Biochemist: The site on the serine-protein kinase RsbW is mostly helical, with greasy side chains lying beside acidic and basic ones. How does an antibody cover the grease without leaving those charges unpaired?

The target is: MKDRFALEIEGKLENLSLIGDFIGDSMRSFGLDNHKIFEVQLAVDEACTNIIEYGYANEVGMIDIACQRKGDEIVVVIKDRGKPFDPTSVQPPDLNASLEERKAGGLGIYFMKTLMDEVKYEFKEGKNVLTMVVRVSLK

The starting Fv is: VH: EVQLVESGGGLVKPGGSLKLSCTASGFTFSRYYMSWVRQTPEKRLEWVAFIFRGGSLTYYPDTVKGRFTISRDNAENTLYLQMSSLKSEDTAIYYCARVLDRVLGYWGLGTTLTVSS VL: DIQMTQSPSSLSASLGGRVTITCKASQDINGYLAWYQHKPGKGPRLLIHYASTLEPGIPSRFSGSGSGRDYSFSISNLEPEDVATYYCLQYYSFDSFGAGTKLELK

Predicted complex (target, then binder):
């Protein structure tokens, strides 16, 4: 049983569907049910859109995605060479505002935290490294 | 002001096709995941389609999978639902909805599809 | 698929009174439950998300609670504008709704 998958792809909006398919195939191979697959796809879509729109802006750069199952955890690591940007340092949205206003004020980090059990960031060796973890029961 | 305006509903015979539109204004349409939800004559609400904000991925319940296609044109701020092989049980008011943090946060006024011989 | 059992199907209550509506999920939905108000000729209006979080602008006489599979929604100090149909929605997995509760005033 394969427990690690990787993708190297150009960070273009048109490639988000290929990234989504890669995540779907990887999570199915790990035995996730459809709703967990959907949640991981949402989190990765948010992360990659941020990289494309903010990390690379008007340039095309590579995105490296690796998925690994380690027992009860699935770890997704996304790397890029765009501008350093720590999504975990984004100021929390105004909780007195509507859901729309809260969402528009952030880059989706709070959304990703509703989908994944852990979201970690580091800038290392010229790369942004975003690590997302989902904990699963074996079924 | 946030607006979602559905259109394109009407009367269709079983086996027919119809395309619904939803025009969005008052927000940055391309930043939001979108959904279609329908209300049956029995007043039940049923989710029918979901689309990622770039149009990259789509999801459907088994009841409509293979017959309905959700799509979007972010340049025109418009969401679509292409329906084919229509059945009487597809008769409903169809709402487009903007998704916020996984929940259906804002809904349009709806457009009515009637499937009848 | 997650099934939502909403009770009761209809309610009749007096102005100033209190009503409670329940939804039971067929599996644990970890608090991913929303409550909507729906009036004829309008789209549904989000009142509460994540079981108990009231949307800005919604009066505090609306409340929600619950966890796991069991969720409740209450309206206190009933007013004429509360006449509507109310729905729960689970969004833990692909969306599904309760059958609705029609609220009328005596």
């Amino acid at each position: 049983m394969k427990d690690r998958f990787a993708l190297e792809i150009e960070g273009k909006l048109e490639n988000l569907s290929l990234i989504g398919d890669f995540i779907g195939d990887s999570m199915r191979s790990f035995g996730l049910d459809n709703h967990k697959i959907f949640e991981v796809q949402l989190a990765v879509d948010e992360a990659c859109t941020n990289i494309i729109e903010y990390g690379y802006a008007n340039e095309v750069g590579m995105i490296d995605i690796a998925c690994q199952r380690k027992g009860d955890e699935i770890v997704v690591v996304i790397k890029d060479r765009g501008k350093p940007f720590d999504p975990t340092s984004v100021q929390p949205p105004d909780l007195n505002a509507s859901l729309e206003e809260r969402k528009a004020g952030g880059l989706g980090i709070y959304f990703m935290k509703t989908l994944m059990d852990e979201v970690k960031y580091e800038f290392k060796e010229g790369k942004n490294v975003l690590t997302m973890v989902v904990r699963v029961s074996l079924k | 002001e946030v607006q979602l305006v559905e259109s394109g509903g009407g009367l269709v015979k079983p086996g027919g096709s119809l395309k619904l539109s939803c025009t969005a204004s008052g927000f940055t349409f391309s930043r939001y995941y979108m959904s279609w939800v329908r209300q049956t004559p029995e007043k039940r609400l049923e989710w029918v389609a979901f689309i990622f904000r770039g149009g990259s991925l789509t999801y459907y319940p088994d009841t409509v999978k293979g017959r309905f296609t959700i799509s979007r044109d972010n340049a025109e701020n418009t969401l679509y639902l292409q329906m084919s092989s229509l059945k009487s049980e597809d008769t409903a008011i169809y709402y487009c909805a903007r998704v916020l943090d996984r929940v259906l946060g804002y809904w349009g006024l709806g457009t009515t599809l009637t499937v009848s011989s | 698929d997650i099934q939502m059992t909403q009770s009761p199907s209809s309610l009749s209550a007096s102005l100033g009174g209190r009503v409670t509506i329940t939804c039971k999920a067929s599996q644990d939905i970890n608090g991913y439950l929303a409550w909507y108000q729906h009036k004829p000729g309008k789209g549904p209006r989000l009142l509460i998300h994540y079981a108990s979080t009231l949307e800005p602008g919604i009066p505090s006489r609306f409340s929600g609670s619950g966890s796991g599979r069991d969720y409740s929604f209450s309206i206190s100090n009933l007013e004429p504008e509360d006449v509507a149909t109310y729905y729960c929605l689970q969004y833990y997995s692909f969306d599904s709704f309760g059958a609705g509760t029609k609220l009328e005033l005596k």

Structural biologist: That depends on the shape and charge of each side chain. Every structure and binding effect discussed here is computed, not measured. Numbering runs sequentially along each chain, without an antibody scheme. Each mutant is compared with the reference, the best design so far.

Biochemist: What does heavy-chain F52W, in CDR-H2, do?

Structural biologist: The predicted effect is strongly negative. The phenylalanine lies against target F38, Q41, L42 and D45, whereas the mutant cannot be placed on the target with confidence. The larger indole probably does not fit that space.

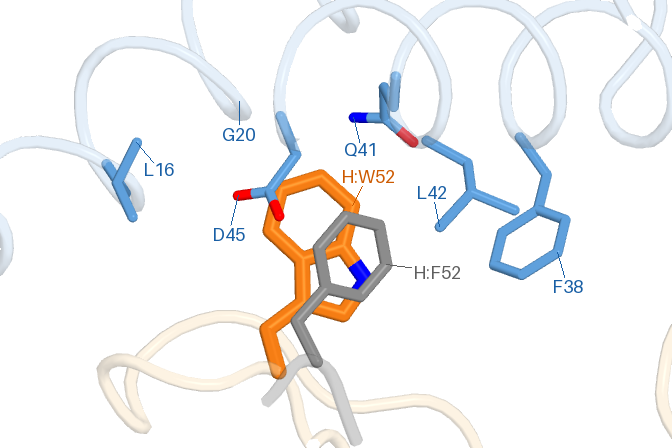
Heavy-chain F52W near target F38, Q41, L42 and D45, with the old side chain gray, the new one orange and target residues blue. Each close-up shows one of several predicted models, with close polar atoms joined by dashes; the text goes by what most predictions agree on, which may be fewer bonds.

Biochemist: And heavy-chain Y33W, in CDR-H1?

Structural biologist: The modelled interface deteriorates sharply. Tyrosine touches target L42 and hydrogen-bonds to target D45. Tryptophan adds bulk and lacks the hydroxyl, either of which could matter, but there is no reliable binding geometry to inspect.

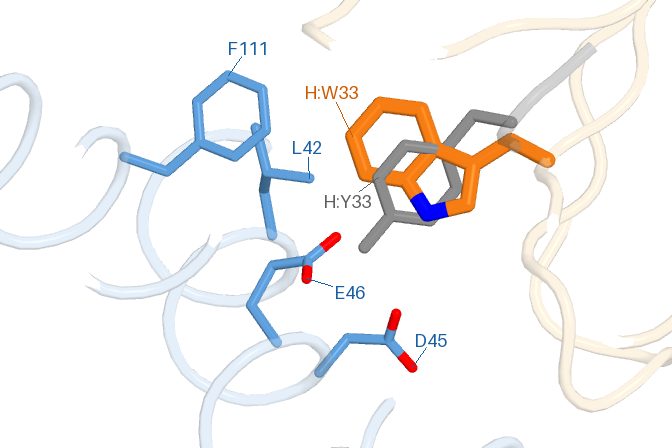
Heavy-chain Y33W with target L42, D45, E46 and F111.

Biochemist: What about heavy-chain F52L + light-chain F94L?

Structural biologist: The predicted effect is negative. Light-chain L94, in CDR-L3, still meets target F38, but heavy-chain L52 keeps only target D45. Heavy-chain R102 also loses its salt bridge to target E39. I suspect the missing ring at heavy-chain 52, though the pair does not isolate it.

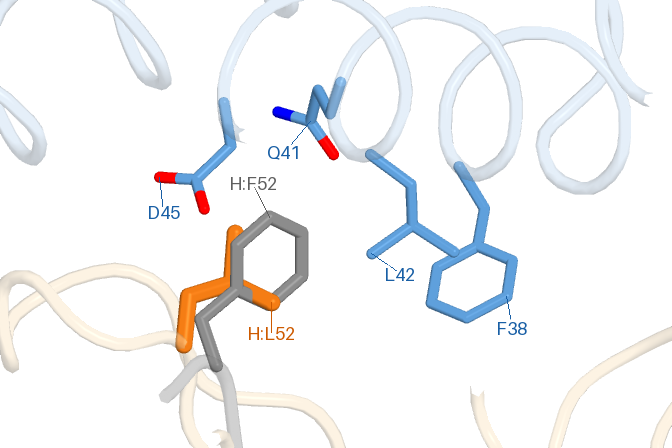
Heavy-chain F52L with target F38, Q41, L42 and D45.

Biochemist: How does heavy-chain F50L + R102Q fare?

Structural biologist: The modelled interface deteriorates. Leucine at 50, in CDR-H2, preserves contact with target F38. In CDR-H3, glutamine trades the arginine's salt bridge to target E39 and packing against target F111 and L115 for contact with target L42. Losing the charge is a plausible cause, but either replacement may contribute.

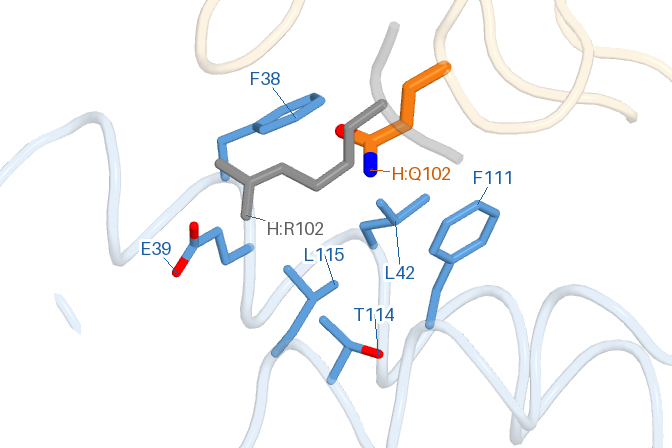
Heavy-chain R102Q with target E39, L42, F111 and L115.

Biochemist: What happens with heavy-chain G54A, in CDR-H2?

Structural biologist: The predicted effect is positive. Glycine has no persistent contact, while alanine's methyl grazes target L13 and L16. So light a touch may not explain everything; alanine could also restrain the loop. This mutant becomes the reference.

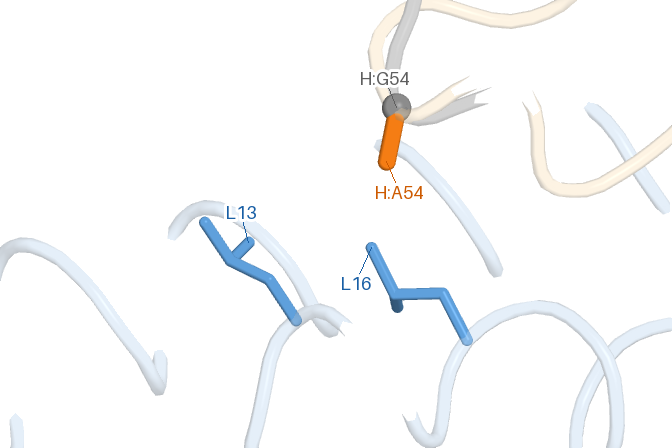
Heavy-chain G54A with target L13 and L16.

Biochemist: And heavy-chain F50M?

Structural biologist: The modelled interface is about as good as before. Phenylalanine touches target F38 and L42 in this reference, and methionine retains only F38. A flexible nonpolar chain seems sufficient here, but the reference keeps its ring.

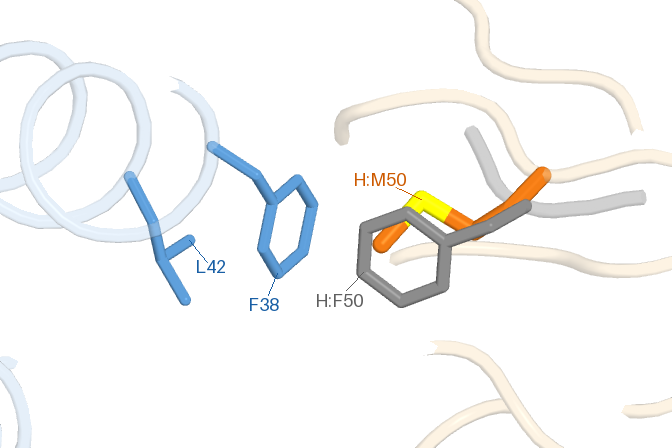
Heavy-chain F50M with target F38 and L42.

Biochemist: What does heavy-chain S56D do in the same loop?

Structural biologist: Its predicted effect is neutral. Serine contacts target L16 and S17 and hydrogen-bonds to target D45. Aspartate, a poor partner for another carboxylate, keeps only S17. The serine's hydrogen bond appears dispensable, although the replacement is not adopted.

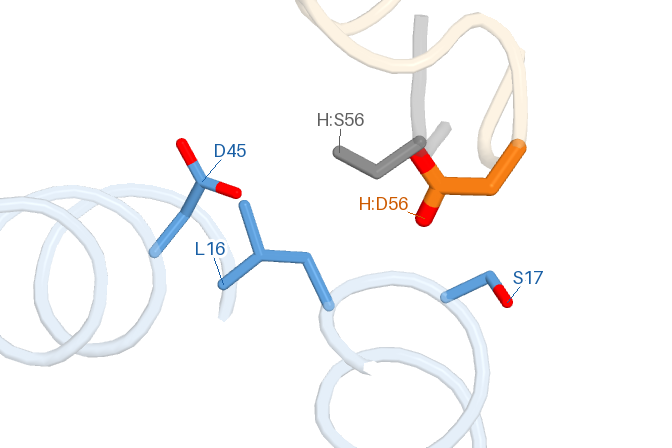
Heavy-chain S56D with target L16, S17 and D45.

Biochemist: Take heavy-chain F52H + L57S, both in CDR-H2.

Structural biologist: The modelled interface deteriorates severely. The reference has F52 against target F38, Q41, L42 and D45, and L57 against target G20 and Q41; the mutant has no trustworthy placement. Both new side chains are smaller and more polar, so lost nonpolar packing is a likely reason, with their shares unknown.

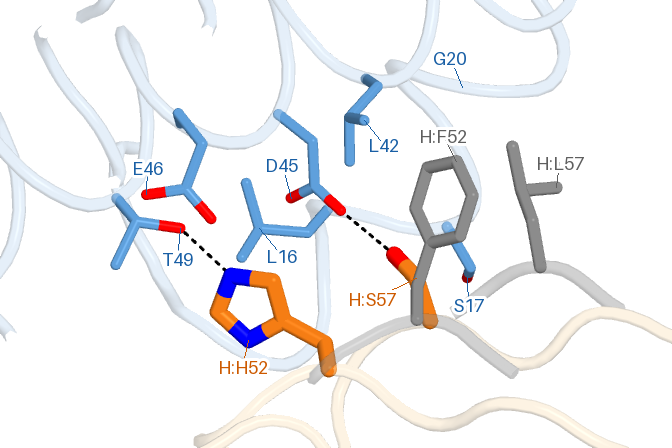
Heavy-chain F52H + L57S with target L16, G20, L42 and D45.

Biochemist: What about heavy-chain Y33H + R53L?

Structural biologist: The predicted effect is roughly nil, so the reference stands. Histidine preserves the contact with target L42 and the hydrogen bond that tyrosine now makes to target E46, though it loses target F111. Leucine, in CDR-H2, only brushes target T49 and gives up the arginine's salt bridge to target E46. It also removes a positive charge near target K103, which may offset that loss.

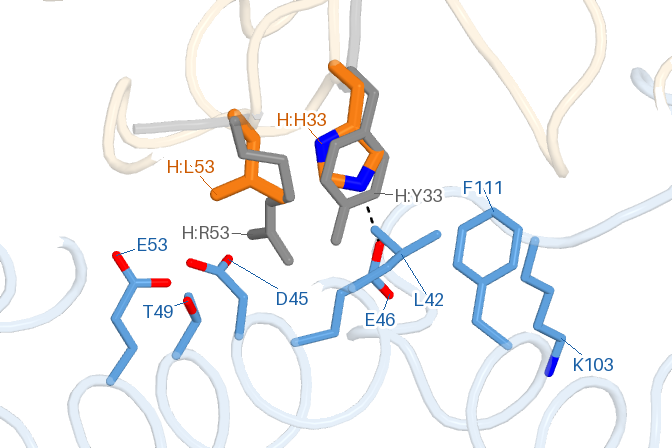
Heavy-chain Y33H + R53L with target L42, E46, T49, K103 and F111.

Biochemist: And heavy-chain L100Y, in CDR-H3?

Structural biologist: The modelled interface holds level. Leucine rests on target L99 and K103, and tyrosine extends that to target R102. There seems to be room for a ring but no reward for it, and leucine stays.

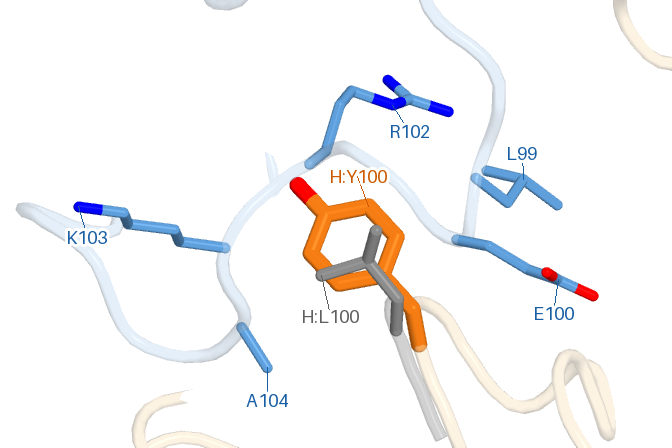
Heavy-chain L100Y with target L99, R102 and K103.

Biochemist: How about heavy-chain L100V + D101E?

Structural biologist: The modelled interface improves. Valine holds target L99 while letting go of target K103. Aspartate only skims target L107 and F111, but glutamate, one methylene longer, lies against F111 and forms a salt bridge with target R102. That reach is the likelier explanation, though neither replacement is tested alone. Both enter the reference.

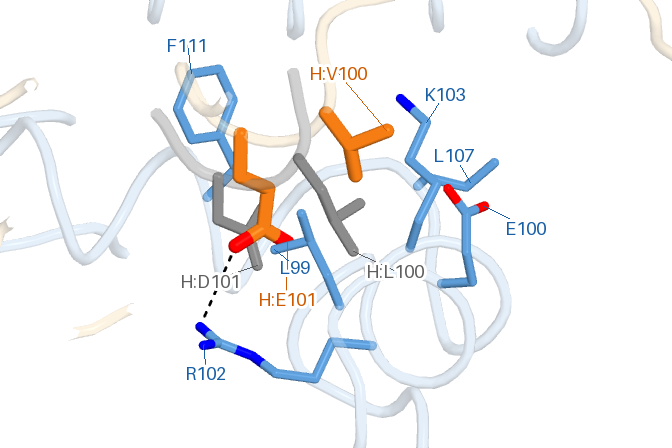
Heavy-chain L100V + D101E with target L99, R102, K103, L107 and F111.

Biochemist: What comes of heavy-chain A54V + S56I?

Structural biologist: There is no appreciable predicted effect. Valine sits more fully against target L13 and L16 than alanine does. Isoleucine keeps target S17 but loses the serine's contact with target L16 and hydrogen bond to target D45. Gains and losses may cancel, or neither may matter much. The reference is unchanged.

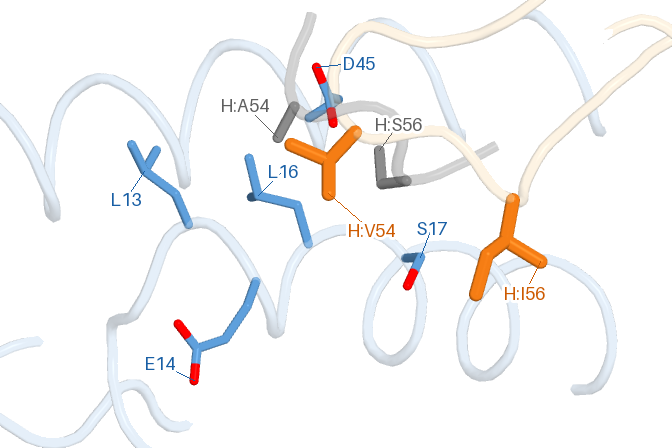
Heavy-chain A54V + S56I with target L13, L16, S17 and D45.

Biochemist: And heavy-chain F50R + A54Q?

Structural biologist: Here the predicted effect is negative. Glutamine makes fuller contact with target L13 and L16, but arginine abandons target F38 and L42 without finding a stable partner. Heavy-chain Y33 and R53 also lose their polar links to target D45. A charge probably suits that greasy patch poorly, although glutamine may share the blame.

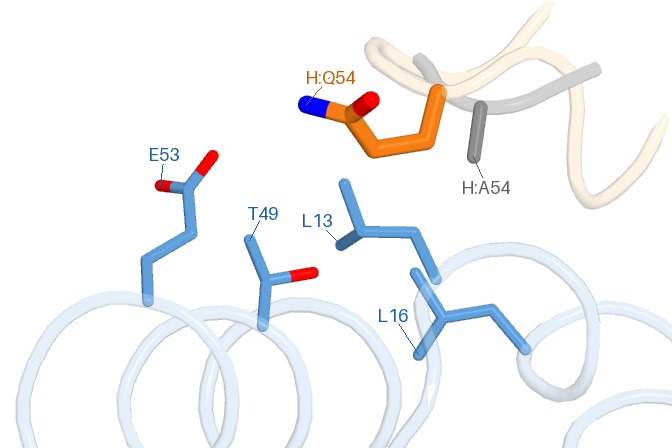
Heavy-chain A54Q with target L13, L16, T49 and E53.

Biochemist: What does heavy-chain F52I do?

Structural biologist: The modelled interface deteriorates greatly. Isoleucine retains target D45 but loses target F38, Q41 and L42, and hydrogen bonds from heavy-chain R31, Y33 and R53 disappear. Hydrophobicity alone is apparently not enough. Taken with the tryptophan, leucine and histidine mutants, this suggests a need for a flat, nonpolar ring of phenylalanine's size.

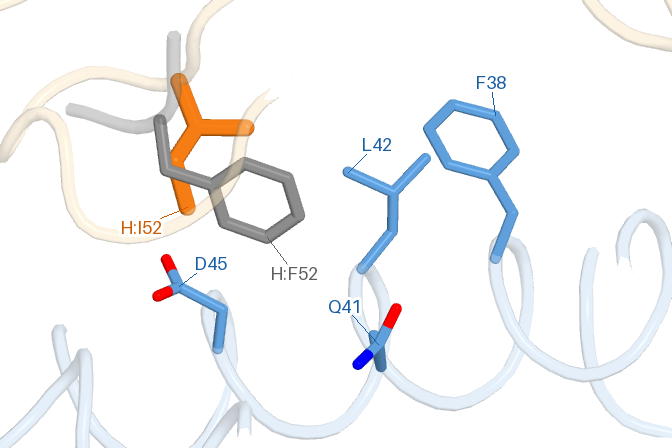
Heavy-chain F52I with target F38, Q41, L42 and D45.

Biochemist: What about heavy-chain R102K?

Structural biologist: Its predicted effect is positive. Lysine preserves the salt bridge to target E39 and the packing against target F111. It gives up target L115 but gains target L42 and a hydrogen bond to target H35, while light-chain F94 picks up target N34. The slimmer cation may fit better while keeping the charge that glutamine lacks. The reference now includes it.

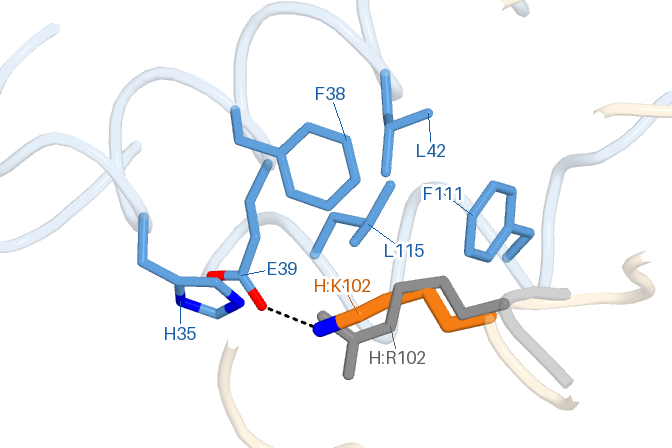
Heavy-chain R102K with target H35, E39, L42, F111 and L115.

Biochemist: And heavy-chain L57T?

Structural biologist: The modelled interface neither improves nor deteriorates appreciably. Threonine makes only glancing contact with target G20 and Q41, where leucine sits snugly, while heavy-chain Y59 gains a hydrogen bond to the backbone of target F38. Leucine stays, but its bulk looks optional, which points toward histidine as the main problem in F52H + L57S without proving it.

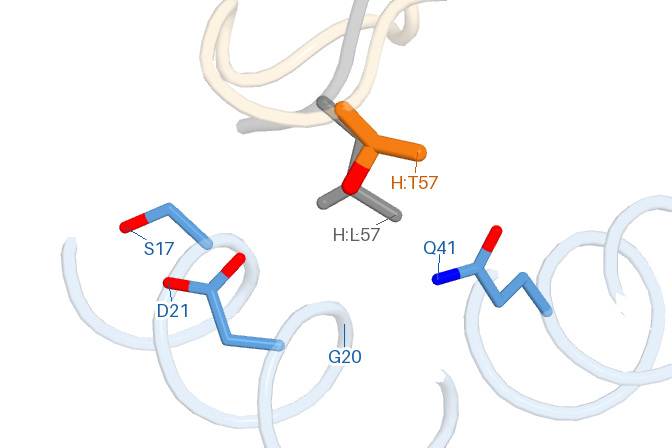
Heavy-chain L57T with target S17, G20, D21 and Q41.

Biochemist: Which design comes out best overall?

Structural biologist: The one carrying heavy-chain G54A + L100V + D101E + R102K, with the light chain untouched. Its modelled interface is greatly improved over the start and is predicted with confidence.

Its sequence is: VH: EVQLVESGGGLVKPGGSLKLSCTASGFTFSRYYMSWVRQTPEKRLEWVAFIFRAGSLTYYPDTVKGRFTISRDNAENTLYLQMSSLKSEDTAIYYCARVVEKVLGYWGLGTTLTVSS VL: DIQMTQSPSSLSASLGGRVTITCKASQDINGYLAWYQHKPGKGPRLLIHYASTLEPGIPSRFSGSGSGRDYSFSISNLEPEDVATYYCLQYYSFDSFGAGTKLELK

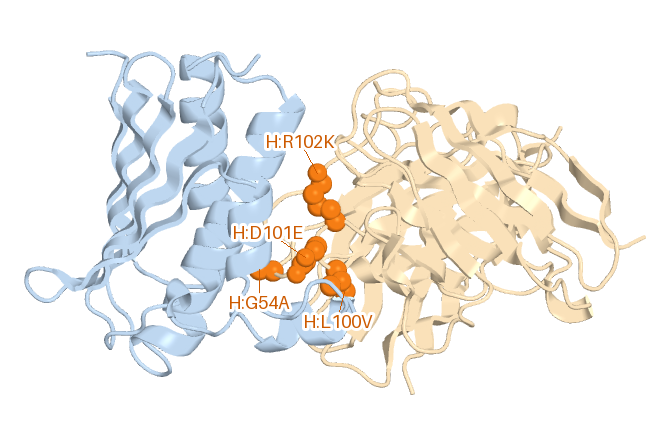
The final complex, with the target pale blue, the binder pale orange and side chains that differ from the start as orange spheres.

Biochemist: So what does this target want from a binder?

Structural biologist: The predictions favor close coverage of the helix bearing target F38, Q41, L42 and D45. Phenylalanine at heavy-chain 52 is central, supported by heavy-chain Y59, light-chain F94 and a nonpolar residue at heavy-chain 50. Heavy-chain 33 suits a modest ring that can hydrogen-bond to target D45 or E46.

In heavy-chain CDR-H3, they favor complementary charges of the proper reach: lysine at 102 for target E39 and, with valine at 100, glutamate at 101 for target R102. Heavy-chain R98 pairs with target E100, and the heavy-chain valines at 100 and 103 cover target L99, though positions 98 and 103 are untested. At heavy-chain 54, alanine is preferred to glycine, while heavy-chain 56 and 57 look tolerant.

The predictions argue against replacing heavy-chain F52 or putting tryptophan at heavy-chain 33. On weaker evidence from paired replacements, they also disfavor arginine at heavy-chain 50 and losing the positive charge at heavy-chain 102.